# Review of a minibinder against a DUF234 domain-containing protein

The target is a DUF234 domain-containing protein from Streptomyces.

Target sequence, possibly a single domain: MAGGDRTSGGIASAVGRKATDISLPLSVLKNCGLLTVEPDAFRANRTTYHVAEPLITFHHAVVRPETALLSRRRGAARMWEHSRATFLSKVVGPHFERLCREWVEWHADPATFGGMPIQVASGTVADPVNRTALEADVVVHGAIGQDQGILLSVGEAKWHKVMNLGHLQRLRRILELLEARGVDTRHARPACYSGAGFDAELRAAESRGEVVLVDLQRLYHGS

Starting binder sequence: MSNKEKLQKFLAEFREEAKTFFNDTYKALKEQGASEKILDEVELFAQAYFALFDELEKQVEKFD

A model of the two together, with the target as the first chain:
Amino acid sequence: MAGGDRTSGGIASAVGRKATDISLPLSVLKNCGLLTVEPDAFRANRTTYHVAEPLITFHHAVVRPETALLSRRRGAARMWEHSRATFLSKVVGPHFERLCREWVEWHADPATFGGMPIQVASGTVADPVNRTALEADVVVHGAIGQDQGILLSVGEAKWHKVMNLGHLQRLRRILELLEARGVDTRHARPACYSGAGFDAELRAAESRGEVVLVDLQRLYHGS
Amino acid sequence: MSNKEKLQKFLAEFREEAKTFFNDTYKALKEQGASEKILDEVELFAQAYFALFDELEKQVEKFD
Repeated sequence: MAGGDRTSGGIASAVGRKATDISLPLSVLKNCGLLTVEPDAFRANRTTYHVAEPLITFHHAVVRPETALLSRRRGAARMWEHSRATFLSKVVGPHFERLCREWVEWHADPATFGGMPIQVASGTVADPVNRTALEADVVVHGAIGQDQGILLSVGEAKWHKVMNLGHLQRLRRILELLEARGVDTRHARPACYSGAGFDAELRAAESRGEVVLVDLQRLYHGS
Repeated sequence: MSNKEKLQKFLAEFREEAKTFFNDTYKALKEQGASEKILDEVELFAQAYFALFDELEKQVEKFD
């Protein structure tokens, strides 16, 4: 009775556990190539590197150091919060950002951005007033008709946060800084990509045409 | 031992160390009174971590 409960094998049984909370994220990773190898030695090696680097980084930053400290009575909750934060920031976040860029490049309907995506990358712009720099996770350049090199979108990707108007305001600030530098922003659409969704105010902004919202279902289905 | 086999062996060792980490984390949190929500989170993250690990091992299996 005691000692034979499900917690004695909790981690050993984790792989077989079915939970609606994780099945869609795992399907998205699989469909966007993180879990699927293309038949090309370079592409296979590229995919292996994208999977291996975050796992190895997490292993050396968290698994080895924290395993040695786990028996300490006062440390487990604080250790888990650090480990969780490190996993989300160093493994999940960067992979989600890359997945969103690949989705724009290979899967998104061009109508999403009002033009054909050609170059997708992250980008950083200086904010000299606040003596800082702002990064956009998904910067889309492409073509509208015969016009090429057009800035079509600046976007931010969050795996585990419900996005809000603050994220849209940050993207608008990035567009302001780009415009001040002489970039043509007339066609640029702010975009938010979230694994956890969007609050009601941001969804209302989408209804007014002020922001593009891309959730996990949209990432999975390519529309 | 081939380079592929050496890599497979290193990955197996990393997998076992990660299993120990998640199992010991779960046990320590439970012994220290952590909520079921936190314990479920540890199991969920372990599932996500090992799904990525499974993919890495599949890719390495295809090396010549």

All structures and binding effects described here are computed estimates, which only experiments could confirm.

1. F14->H/Q32->Y scores below the starting design, which remains the parent, the best design so far. In the parent's first helix, F14 rests against target H59, while Q32 touches target A76 and hydrogen-bonds to its backbone. The variant has no reliable modelled pose, so its contacts are unknown. Histidine may offer too little nonpolar surface, or tyrosine may be too bulky to keep the backbone bond.

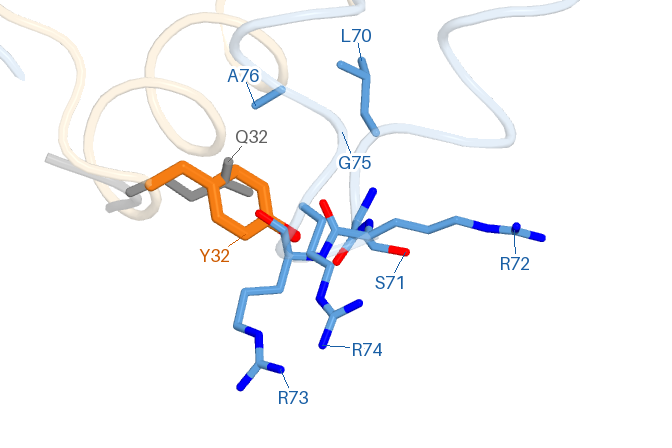
Q32->Y overlaid on the parent's pose near target R73, G75 and A76, with the old side chain gray, the new one orange and target residues blue. The close-ups each come from a single predicted structure, whose polar contacts are dashed; the text goes by what most predictions agree on, which may be fewer bonds.

2. F22->N/E55->F ranks lower than the parent. Binder F22 lies against target W80, whereas binder E55 has no consistent partner on the target. The variant cannot be placed with confidence. Trading an aromatic ring for a small amide beside tryptophan is a plausible cost, although the new phenylalanine could also contribute.

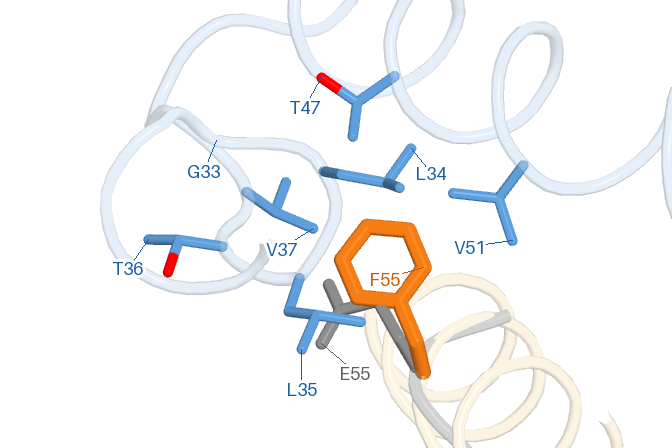
E55->F overlaid on the parent's pose, with target L34, L35, T36 and V51.

3. With F14->M/F45->I, predicted binding is weaker. The parent's F14 meets target H59, and F45, in the second helix, sits among target W80, R84, F87 and L88. Both replacements stay hydrophobic but give up a flat ring. With no dependable pose and two mutations at once, the loss cannot be assigned to either.

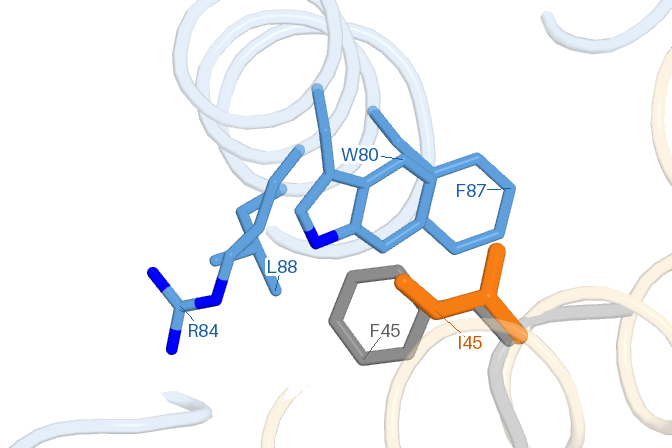
F45->I overlaid on the parent's pose among target W80, R84, F87 and L88.

4. A18->Q is predicted to be harmful. Binder A18, in the first helix, only grazes target H59 and V63. The variant's placement is uncertain, but a reasonable inference is that the gap here accommodates a methyl group more easily than a long polar side chain. A light contact need not mean there is room to grow.

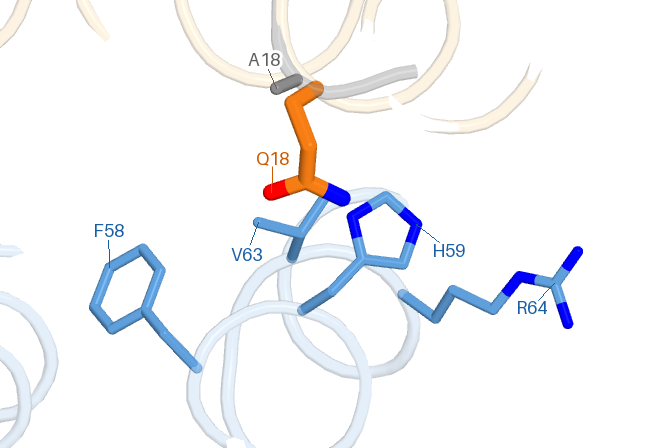
A18->Q overlaid on the parent's pose beside target F58, H59, V63 and R64.

5. Y49->F scores below the parent. Binder Y49, in the second helix, nestles against target L55, F58 and F87. Phenylalanine keeps the ring and removes only the hydroxyl, yet no convincing pose emerges. This suggests that the hydroxyl matters, though the parent's nonpolar contacts do not explain why.

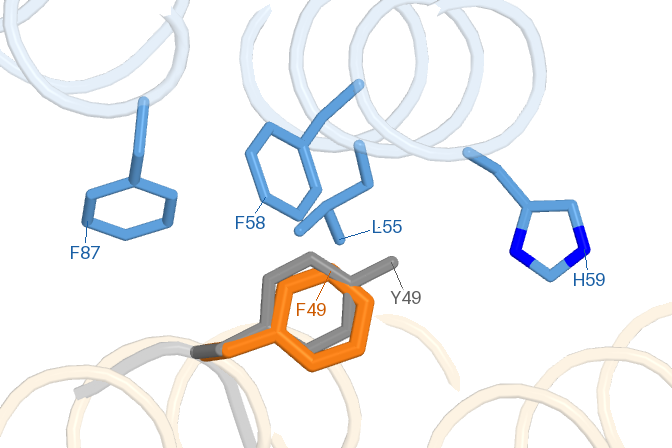
Y49->F overlaid on the parent's pose, with target L55, F58, H59 and F87.

6. Predicted binding is weaker for E41->Y/L52->W. In the parent, E41 hydrogen-bonds to target W80 and forms a salt bridge with target R84, while L52, further along the second helix, touches target L55. The new contacts are unresolved. Tyrosine lacks the charge for the salt bridge, and tryptophan may crowd a site that fits leucine, so either could be responsible.

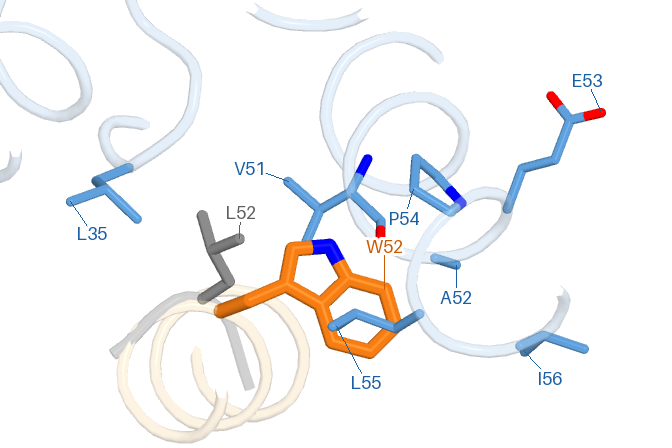
L52->W overlaid on the parent's pose near target A52, P54, L55 and I56.

7. The pair F14->M/L52->Q ranks lower. It alters the binder's contacts with target H59 and L55, respectively, and leaves no trustworthy pose. A polar amide is probably a poorer neighbour for the target's leucine than another leucine is. However, F14->M is shared with trial 3 and could account for part or all of both losses.

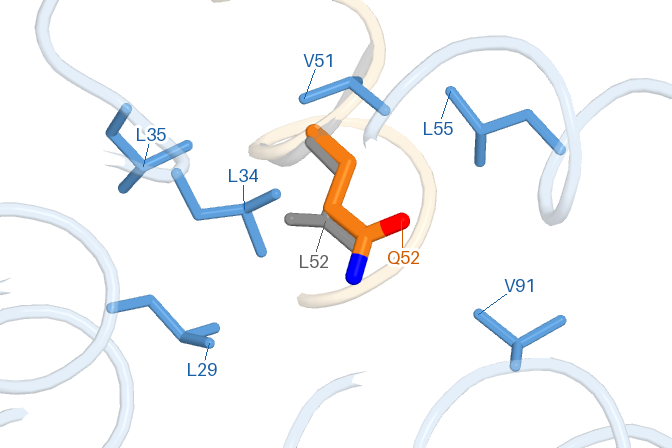
L52->Q overlaid on the parent's pose, with target L35, V51, L55 and V91.

8. Y49->L is predicted to be harmful. Leucine preserves hydrophobic character opposite target L55, F58 and F87, but it is shorter than tyrosine and has neither ring nor hydroxyl. The variant is not reliably placed. Taken with trial 5, the result suggests that hydrophobicity alone is insufficient here, and that tyrosine's reach or polar tip is useful.

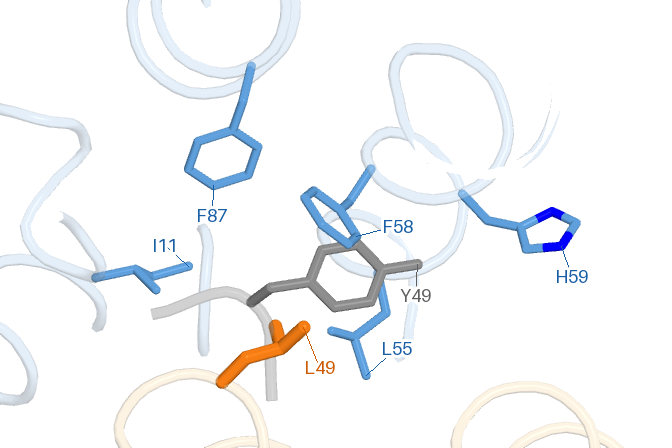
Y49->L with target I11, L55, F58, H59 and F87.

9. F22->H scores below the parent. This time the binder's contact with target W80 is changed in isolation, and again the pose is uncertain. Histidine is aromatic but smaller and more polar than phenylalanine. A preference for a large nonpolar face against the tryptophan would fit both this result and the asparagine in trial 2.

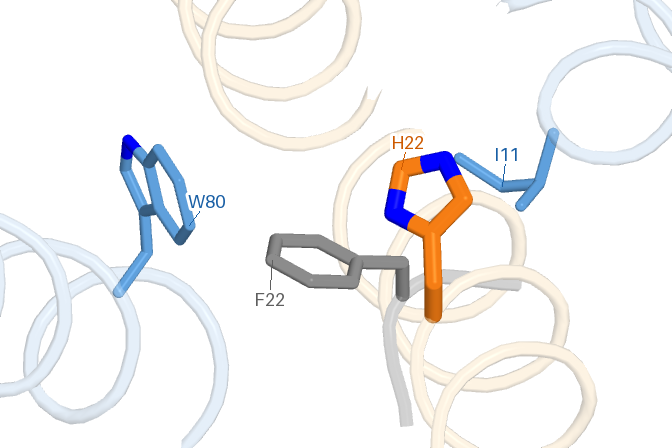
F22->H overlaid on the parent's pose beside target I11 and W80.

10. Q32->S makes predicted binding weaker. The parent's glutamine reaches the backbone of target A76 and also leans on that residue. Serine can form hydrogen bonds too, but is probably too short to span the same distance. That remains an inference, because the variant has no well-defined pose.

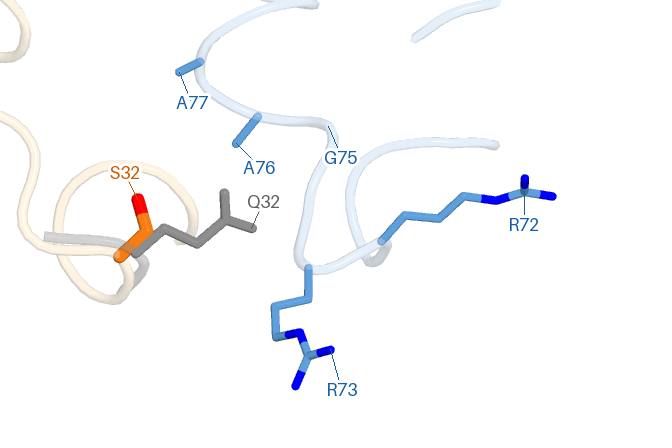
Q32->S overlaid on the parent's pose near target R73, G75, A76 and A77.

11. F10->E/A48->I ranks higher and becomes the parent. Binder position 10, in the first helix, has no lasting target contact before or after. In the second helix, A48 also has none, but I48 reaches target L29 and F87, and the binder's pose shifts. A larger branched side chain filling space beside hydrophobic residues is the more visible explanation, although the trial does not separate it from an indirect effect of E10.

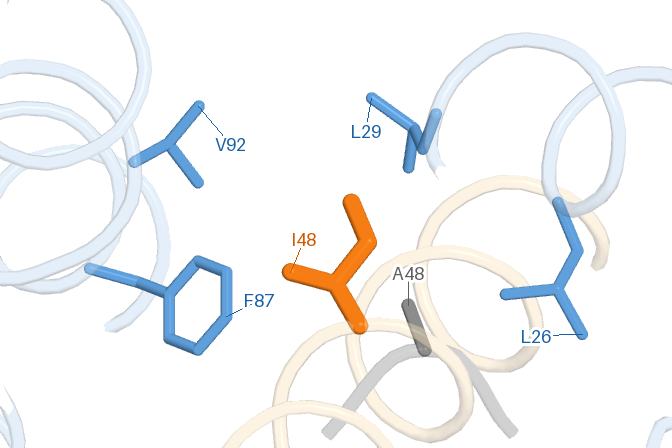
A48->I with target L26, L29, F87 and V92.

12. L44->F scores below the new parent. Binder L44 sits in the second helix without a persistent target contact, and the phenylalanine variant cannot be positioned reliably. The contacts therefore offer no explanation for the drop.

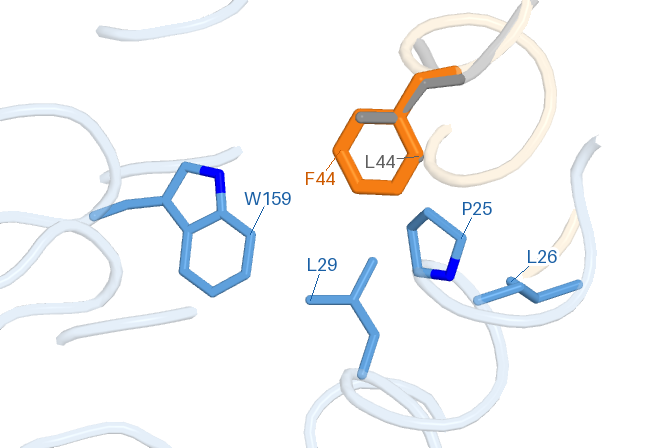
L44->F overlaid on the parent's pose near target P25, L26, L29 and W159.

13. V42->F/Q47->W is predicted to be harmful. In the parent, V42 sits against target W80, and Q47 just brushes target S8 and L26. Both mutations add large rings to the second helix, and no credible pose results. Overcrowding is a possible cause, particularly beside target W80, which other binder side chains already flank, but neither mutation is tested alone.

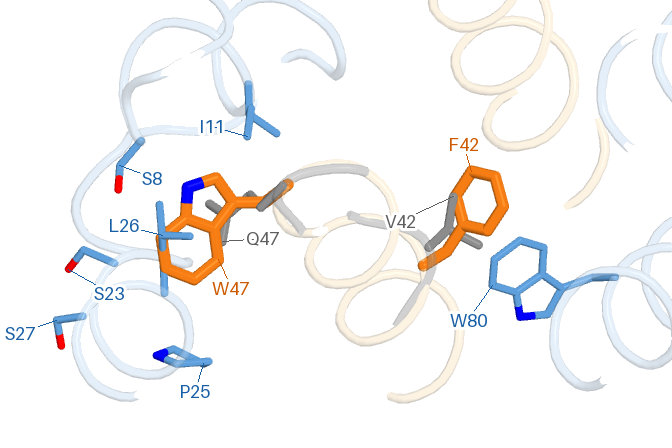
V42->F/Q47->W overlaid on the parent's pose, with target S8, I11, L26 and W80.

14. Predicted binding is much stronger with Q32->E/L44->D/F45->I, and all three mutations carry forward. In the parent, Q32 hydrogen-bonds to the backbone of target R73 and A76. E32 instead bonds to the backbone of target G75, A76 and A77, where a loop enters a helix. Such sites often expose backbone NH groups, which suit a carboxylate of glutamine's length. Binder position 44 still has no regular partner, while I45 keeps the contacts with target W80, R84 and F87 but lacks the one with L88. The new backbone bonding is an attractive explanation, yet no mutation is isolated. F45->I also appears in the lower-ranking trial 3, so its own contribution is unclear.

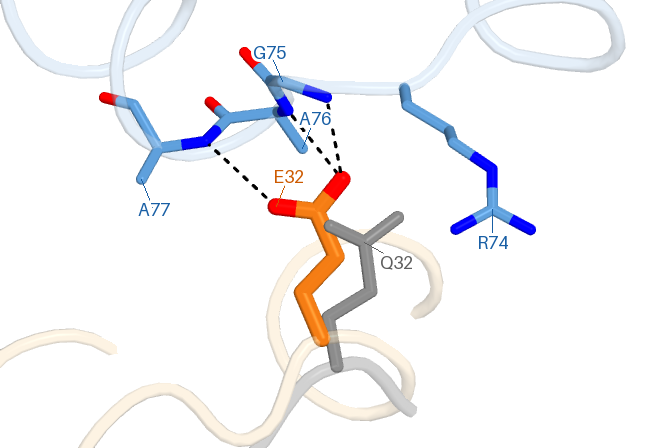
Q32->E near target R74, G75, A76 and A77, with the earlier binder overlaid on the variant's pose.

15. F14->R/E32->R/E55->R ranks far lower than the parent. Binder F14 now lies against target I56, H59 and R64, E32 holds the target backbone from G75 to A77, and binder E55 remains without a stable contact. The variant has no dependable pose. Arginine at 14 would bring positive charge near target R64, and at 32 it would replace a hydrogen-bond acceptor with a donor. Either could hurt, as could the large change in the binder's net charge.

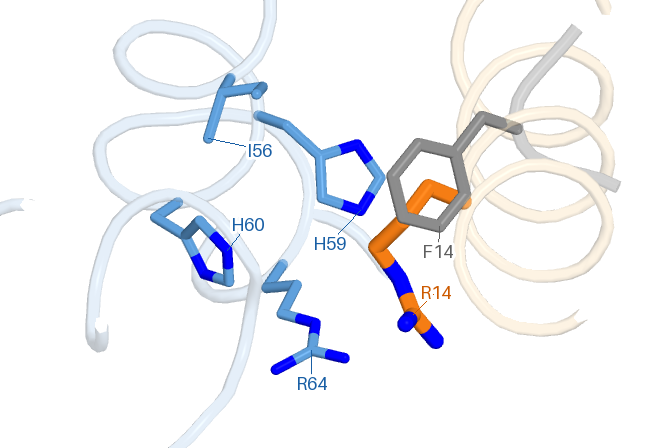
F14->R with target I56, H59, H60 and R64.

16. E41->D is predicted to be helpful and joins the parent. Like the glutamate before it, binder D41 hydrogen-bonds to target W80 and both touches and forms a salt bridge with target R84. The pose shifts, but these partners are unchanged, so the contacts alone do not explain the gain. Aspartate is shorter and less flexible, and may hold the same interactions with better geometry. It also retains the charge that tyrosine removes in trial 6.

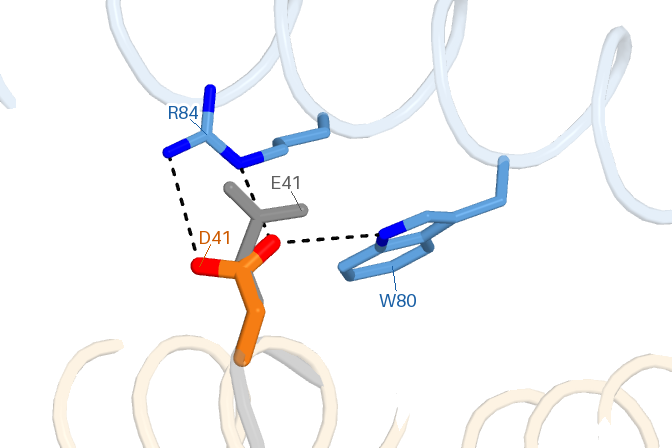
E41->D beside target W80 and R84, with the earlier binder overlaid on the variant's pose.

17. A18->G/D24->N scores below the parent. Binder G18 skims target H59 and V63 much as alanine does. D24 makes only glancing contact with target T67 and L70, whereas N24 settles against L70. The pose shifts, bringing binder F14 onto target H60 and binder T20 and F21 onto target T67. These added contacts do not account for the decline. Glycine may destabilize the first helix, which, together with trial 4, would point to a small, helix-favoring residue at 18.

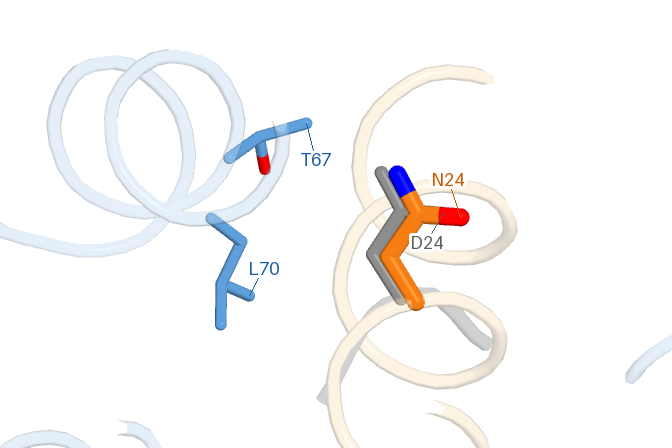
D24->N beside target T67 and L70, with the earlier binder overlaid on the variant's pose.

18. For F14->M/K27->R/A28->G, predicted binding is weaker, and the parent stands. Binder M14 keeps target I56 and H59 and adds H60. R27 loses the lysine's faint contact with target T7, and G28 stays marginally in touch with target A76 but no longer L70. As the pose moves, binder T20 and D24 meet target T67 and L70, respectively, and binder Y49 gains a hydrogen bond to target H59. In exchange, binder D41 loses its hydrogen bond to target W80, and binder E43 leaves target I11. Those losses, or a glycine within the helix, may outweigh the gains. Every trial containing F14->M ranks lower, though none tests it alone.

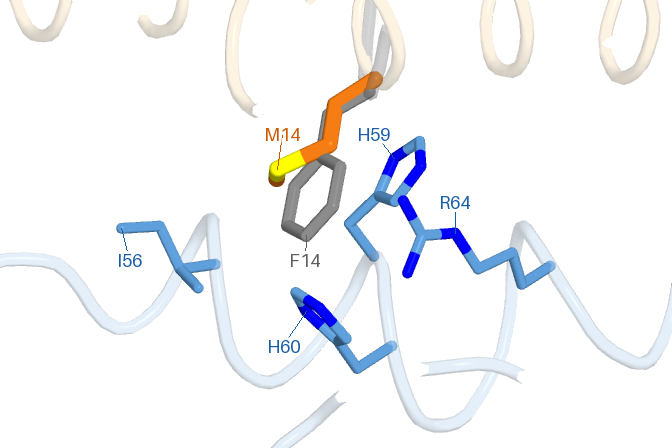
F14->M near target I56, H59, H60 and R64, with the earlier binder overlaid on the variant's pose.

The best design overall comes from trial 16 and carries F10->E/Q32->E/E41->D/L44->D/F45->I/A48->I. It ranks far higher than the start, and its interface is predicted with confidence.

Final binder sequence: MSNKEKLQKELAEFREEAKTFFNDTYKALKEEGASEKILDDVEDIAQIYFALFDELEKQVEKFD

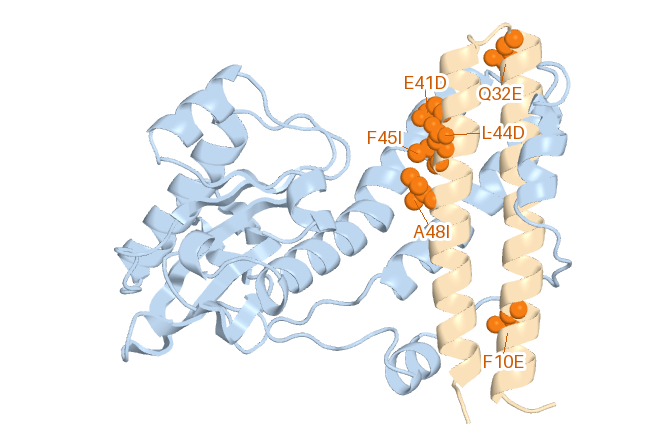
The final complex, with the target pale blue, the binder pale orange and side chains that differ from the start as orange spheres.

The predictions favor a binder that covers target W80 and F87 with closely fitted, mostly nonpolar side chains. Binder F22, T25, L29, V42 and I45 gather around W80, while I45, I48 and Y49 meet F87. Single mutations support phenylalanine over histidine at 22, and tyrosine over phenylalanine or leucine at 49, where it also touches target L55 and F58. The isoleucines at 45 and 48 are supported only in combination with other mutations.

Around this core, the predictions favor acidic side chains of suitable length: aspartate at 41 for target W80 and R84 and, on less direct evidence, glutamate at 32 for the backbone of target A76 and A77. They also favor keeping F14 against target I56 and H59, alanine at 18, and leucine at 52, which ends up against target H95. Other modelled contacts are untested, including the salt bridge from binder E17 to target R64, binder F21 on target V63 and E66, binder N23, Y26 and E43 on target I11, and binder L56 on target A52 and L55.

The predictions argue against serine at 32, glutamine at 18 and more polar residues at 22. Added aromatic bulk on the second helix ranks lower wherever it is tried, as do glycines in the first helix and the combined arginines at 14, 32 and 55, though most of that evidence comes from grouped mutations.